Q: The target is a PIN domain-containing protein from Bifidobacterium: MVKLLFDTNILLDLCNANRAPFHQDSLDLLGRCVRRGDVEMMVCVASLNDVYYVLRRHYGSERQARQYVGKLMELFDVRPLLPRHARRSLASDEPDFEDGLIRAVAEDAGVDVIVSRDGAAFAGSSIPRKTARECLEAML

The starting nanobody, numbered sequentially, is: EVQLVESGGGLVQPGRSLTLSCAASGFTSSILGSGWYRQAPGKQRELVAAIVNGFISYADSVKGRFTISRDNAKNSIYLQMNSLRPEDTALYYCAAIERKTRRQYWGQGTQVTVSS

A model of the two together, with the target as the first chain:
Amino acid sequence: MVKLLFDTNILLDLCNANRAPFHQDSLDLLGRCVRRGDVEMMVCVASLNDVYYVLRRHYGSERQARQYVGKLMELFDVRPLLPRHARRSLASDEPDFEDGLIRAVAEDAGVDVIVSRDGAAFAGSSIPRKTARECLEAML
Amino acid sequence: EVQLVESGGGLVQPGRSLTLSCAASGFTSSILGSGWYRQAPGKQRELVAAIVNGFISYADSVKGRFTISRDNAKNSIYLQMNSLRPEDTALYYCAAIERKTRRQYWGQGTQVTVSS
């Protein structure tokens, strides 16, 4: 069982066709993970809030933004964000506090790979970071 | 028993259209993902279009020409192929993934030939 945690930007890539070529990479990864059956796809609950806000602005529709969040929740294991994750982010030196939150959630969930396009965000993490394309290549 | 049965293939001139249909039956839970793949002689099978829990994807070579859709009432998956080109010639397969089991099922394929 391989455990992948998708960061906010990968989810946004998935939900917006105008984010090419990353949209296609994210869709390809999603399809591969679902087809394999031995992959656990995870997201931090905080990422859903960020996806909601960005999509609400992008599509101009409360209903459409909520529909995307609902579809993501049906596909992904939504991981909790707890006070201990904030404490761990404060105690580390990720460039962005939010990235430390995501790393802490990934550690608690026993994640094997963080899926993200931001190489610098997780440079201090023992959990490897890969783009969607890199994940696809490794699964080949 | 799960079955996927494709229809709608045939011989057609370049620039014309075809609609492929895939009738799905025998699933014990909802379909998580479905799609169309194609395989030309001597080439690897490639994804053409997919729907995974409402997220739709297309191969670059068919974007703007092909449209995938699903009719839940008829338990059917469609591929509308417009502006067909000789390079679209292939055996087209329907595939589906059952939500609870995560098993993937394939149809036997329907031939599409685009030629003058």

A: Every structure and binding effect here is computed, not measured.

Q: Following R102I in the binder's CDR3, how does the candidate compare with the starting design?

A: It is predicted to bind worse, so the start remains the reference. Neither can be placed reliably on the target, so no contacts explain the difference.

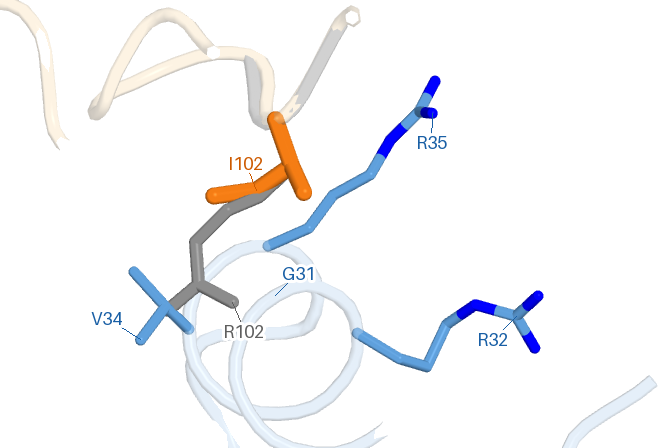
R102I near target G31, R32, V34 and R35, with the old binder overlaid on the new pose (old side chain gray, new orange, target blue). Each close-up shows one of several predicted models, with close polar atoms joined by dashes; the text counts only contacts that most of the models share.

Q: Does V52Y, in CDR2, improve complementarity at the interface?

A: Yes, predicted binding improves greatly, and this becomes the reference. A well-defined pose emerges, with the tyrosine lying against L30, G31 and V34 on a target helix and hydrogen-bonding to R35. Target G31 has no side chain, which probably leaves room for the ring.

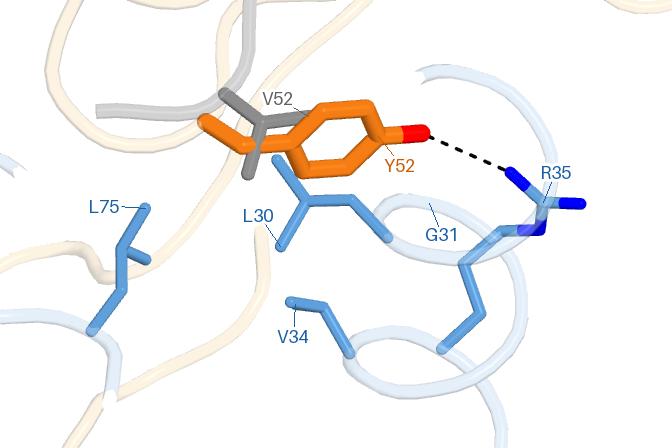
V52Y with target L30, G31, V34, R35 and L75.

Q: Does L32W, in CDR1, strengthen the binder's hold?

A: Yes, modelled binding strengthens, and the mutation is kept. Leucine meets only target V34, whereas tryptophan also reaches M41 and L75 and hydrogen-bonds to the L75 backbone. That wider hydrophobic coverage apparently outweighs a lost hydrogen bond between binder N53 and target E74.

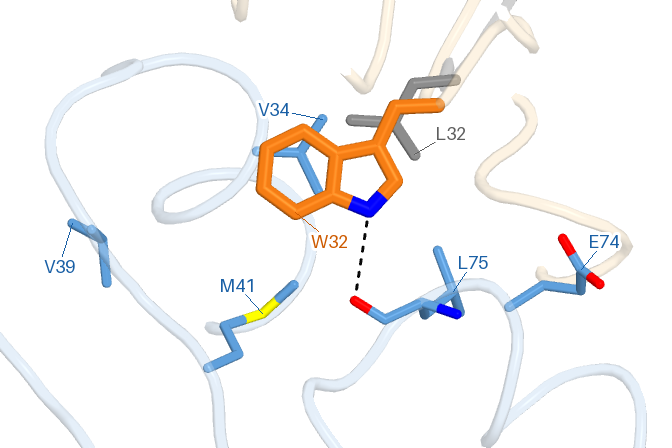
L32W with target V34, M41 and L75.

Q: How does the candidate with G33R, also in CDR1, compare with the reference?

A: It is predicted to bind far worse. The glycine just grazes target V34, and with arginine no reliable pose remains. A long, charged side chain may simply not fit here.

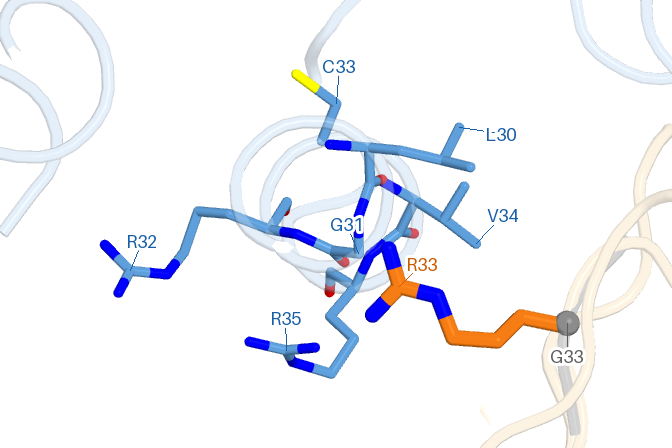
G33R overlaid on the earlier pose, beside target L30 through R35.

Q: Does N53A, in CDR2, improve the fit?

A: Yes, computed binding improves, making this the new reference. Alanine gives up asparagine's hydrogen bond to the target K71 backbone but still rests against E74 and L75, while binder R99 gains a hydrogen bond to the target L75 backbone. The smaller residue may let the loops settle more favorably.

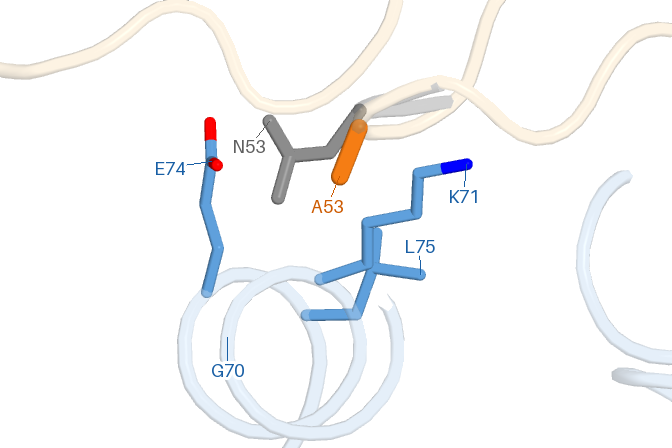
N53A with target G70, K71, E74 and L75.

Q: Does Y52W tighten the grip on the target?

A: No, predicted binding gets much weaker. Tryptophan still covers target L30, G31 and V34, but target R35 loses both the tyrosine's hydrogen bond and its contact with binder framework residue L47. An aromatic ring alone seems insufficient without tyrosine's shape and hydroxyl.

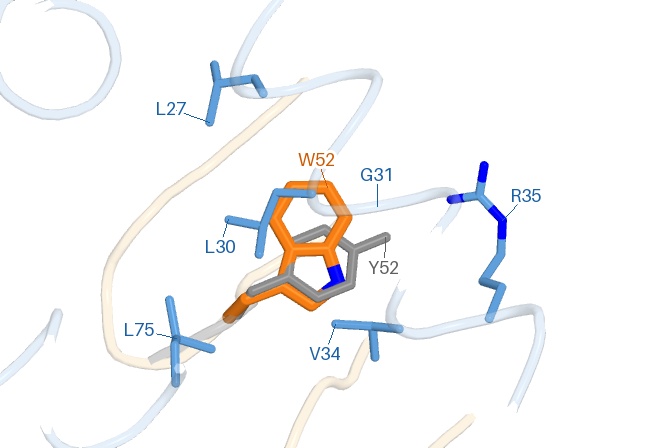
Y52W with target L30, G31, V34 and R35.

Q: Following the reversion W32L, how does the binder compare?

A: It is expected to bind worse, so tryptophan stays. Leucine retains target V34 but loses M41 and L75, including the backbone hydrogen bond. Binder L47, R99 and R102 also lose contacts, and new hydrogen bonds from R102 to the target backbone at C33 and V34 apparently fail to compensate.

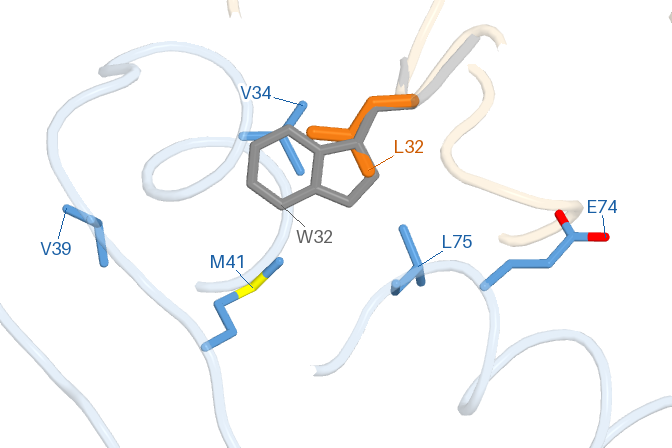
W32L with target V34, M41 and L75.

Q: Does Y52N make the surfaces more complementary?

A: No, modelled binding worsens. Asparagine keeps target V34 but loses L30, G31 and the hydrogen bond to R35, suggesting that polarity cannot replace tyrosine's reach. Binder S57, I97 and R99 shed contacts too, although binder F55 picks up target L27.

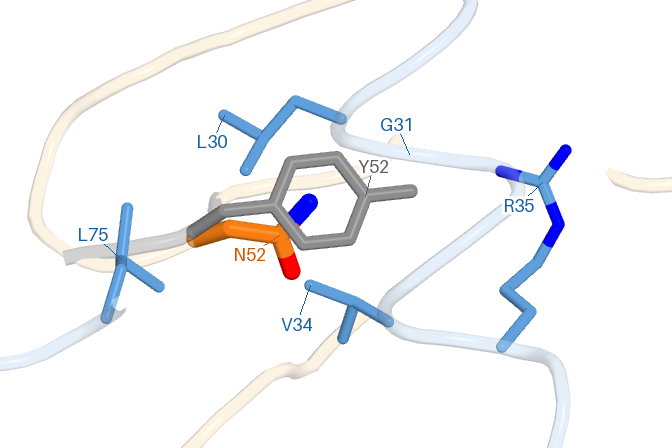
Y52N with target L30, G31, V34 and R35.

Q: Does I56V, in CDR2, strengthen binding?

A: No, predicted binding stays roughly where it was, and the reference is unchanged. Either side chain only brushes target L27, so trimming it plausibly costs little. Binder R99 loses its hydrogen bonds to the target backbone at E74 and L75, which suggests that they are dispensable.

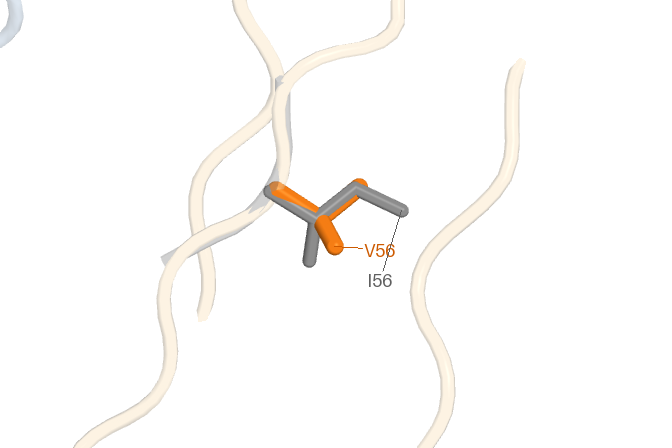
I56V, with no target residue near enough to draw.

Q: With I97L in CDR3, how does the candidate compare with the reference?

A: It is computed to bind far worse. Isoleucine sits against target V34 and R35, while leucine keeps only V34, and binder R99 loses its hydrogen bond to target L75. These side chains are equal in size, so where they branch probably matters.

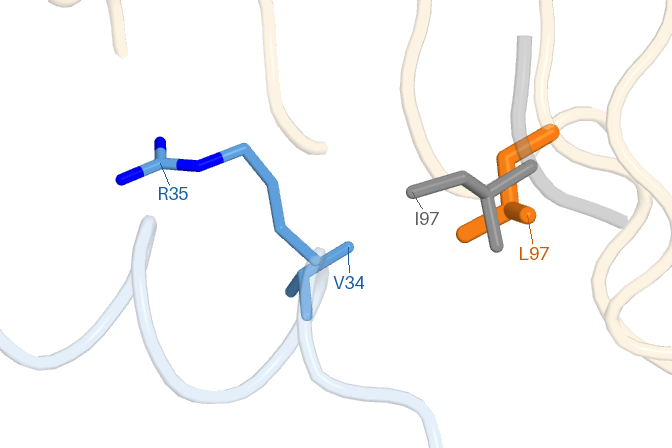
I97L with target V34 and R35.

Q: Does R99D, in CDR3, improve complementarity?

A: No, predicted binding worsens sharply. Arginine hydrogen-bonds to the target backbone at E74 and L75, whereas the aspartate candidate has no dependable pose. Since I56V loses those bonds harmlessly, a likelier cause is placing negative charge near the target's acidic E74.

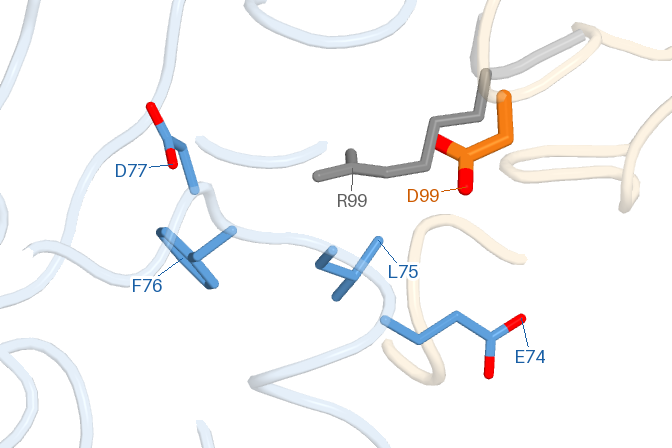
R99D overlaid on the earlier pose, beside target E74, L75, F76 and D77.

Q: Does I31R, in CDR1, give a firmer hold?

A: No, modelled binding gets weaker. Arginine could in principle pair with target E74, but like isoleucine it only skims that residue. The contacts do not explain the decline.

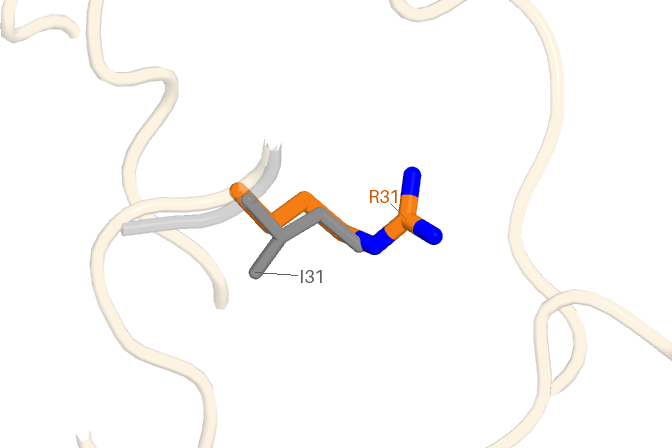
I31R, with no target residue near enough to draw.

Q: Following G33I, how does the binder fare against the reference?

A: It is predicted to bind much worse. Isoleucine makes fuller contact with target V34 than glycine does, but binder W32 loses V34 and its hydrogen bond to target L75, and binder L47 leaves target R35. New contacts form with target E74 and Q24, yet the added bulk appears to push the tryptophan out of place.

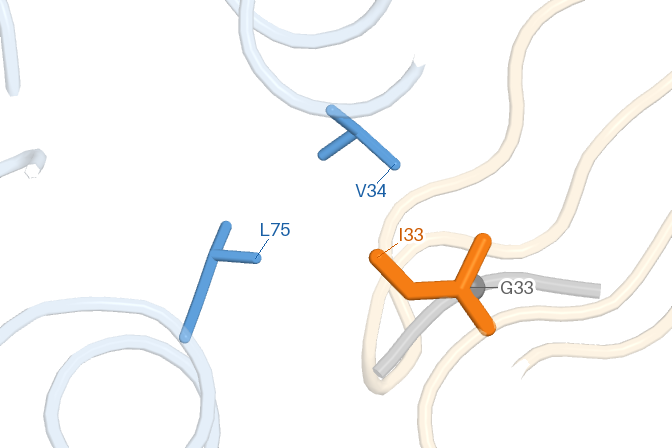
G33I with target V34 and L75.

Q: Does Y52T improve the match to the target?

A: No, computed binding falls steeply. Threonine touches only target V34, probably being too short to cover L30 and G31 or reach R35. Binder R102 also loses target M1 and G37, and binder R99 its bond to target L75.

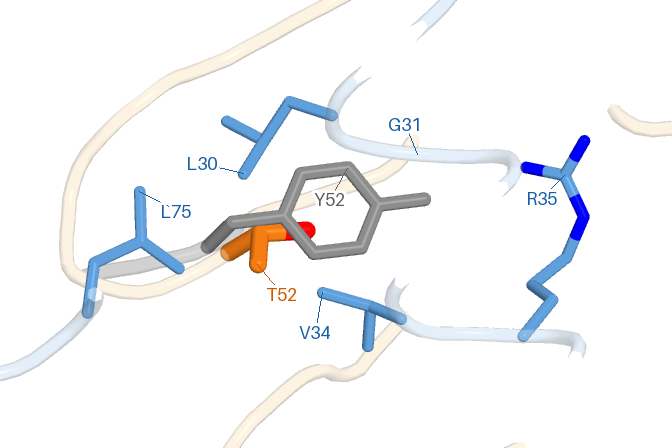
Y52T with target L30, G31, V34 and R35.

Q: Does R99E strengthen the interaction?

A: No, binding is expected to be far weaker. Arginine's backbone hydrogen bonds give way to an uncertain pose. Glutamate is longer than aspartate yet also fares badly, consistent with repulsion from target E74.

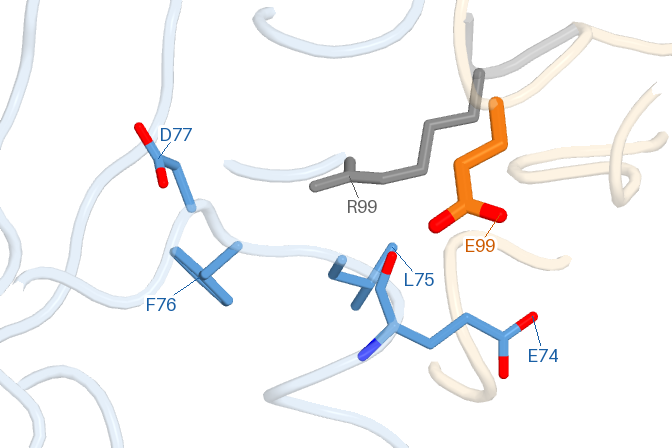
R99E overlaid on the earlier pose, beside target E74, L75, F76 and D77.

Q: After R102G, how does the candidate compare?

A: It is predicted to bind far worse. In the reference, arginine lies along target M1 and G37 and hydrogen-bonds to the V39 backbone. With glycine the binder cannot be placed reliably, perhaps because CDR3 loses an anchor and becomes more flexible.

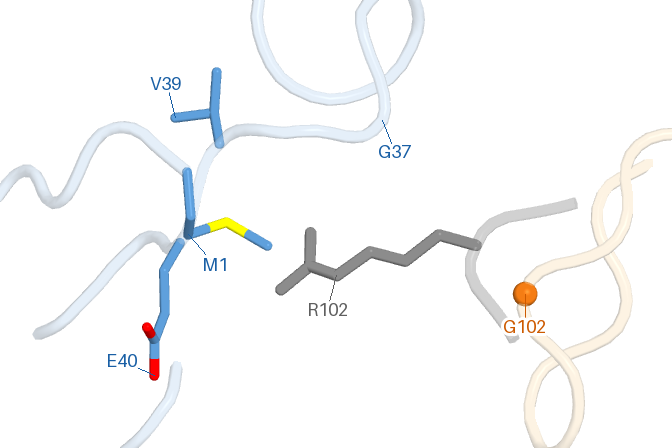
R102G with target M1, G37, V39 and E40.

Q: Which design is best overall?

A: The one carrying V52Y, L32W and N53A has a confidently modelled interface and is predicted to bind far better than the start. Its sequence is: EVQLVESGGGLVQPGRSLTLSCAASGFTSSIWGSGWYRQAPGKQRELVAAIYAGFISYADSVKGRFTISRDNAKNSIYLQMNSLRPEDTALYYCAAIERKTRRQYWGQGTQVTVSS

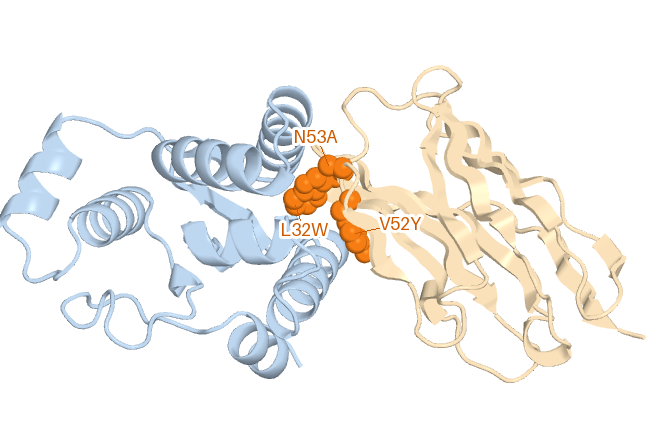
The final complex, with the target pale blue, the binder pale orange and the side chains from L32W, V52Y and N53A as orange spheres.

Q: What does this target want from a binder?

A: The predictions favor aromatic side chains over its hydrophobic helical surface, especially those that also hydrogen-bond. Binder Y52 covers target L30, G31 and V34 and bonds to R35, while binder W32 spans target V34, M41 and L75. Binder F55, never mutated, nestles among target L14, C15, L30, Y68, K71, L72 and L75.

Around that core, they favor a small alanine at binder position 53, a beta-branched isoleucine at 97 against target V34 and R35, and arginines at 99 and 102 that reach the target backbone. They disfavor bulk at binder position 33, negative charge at 99, arginine at 31, and swapping Y52 for either tryptophan or a short side chain.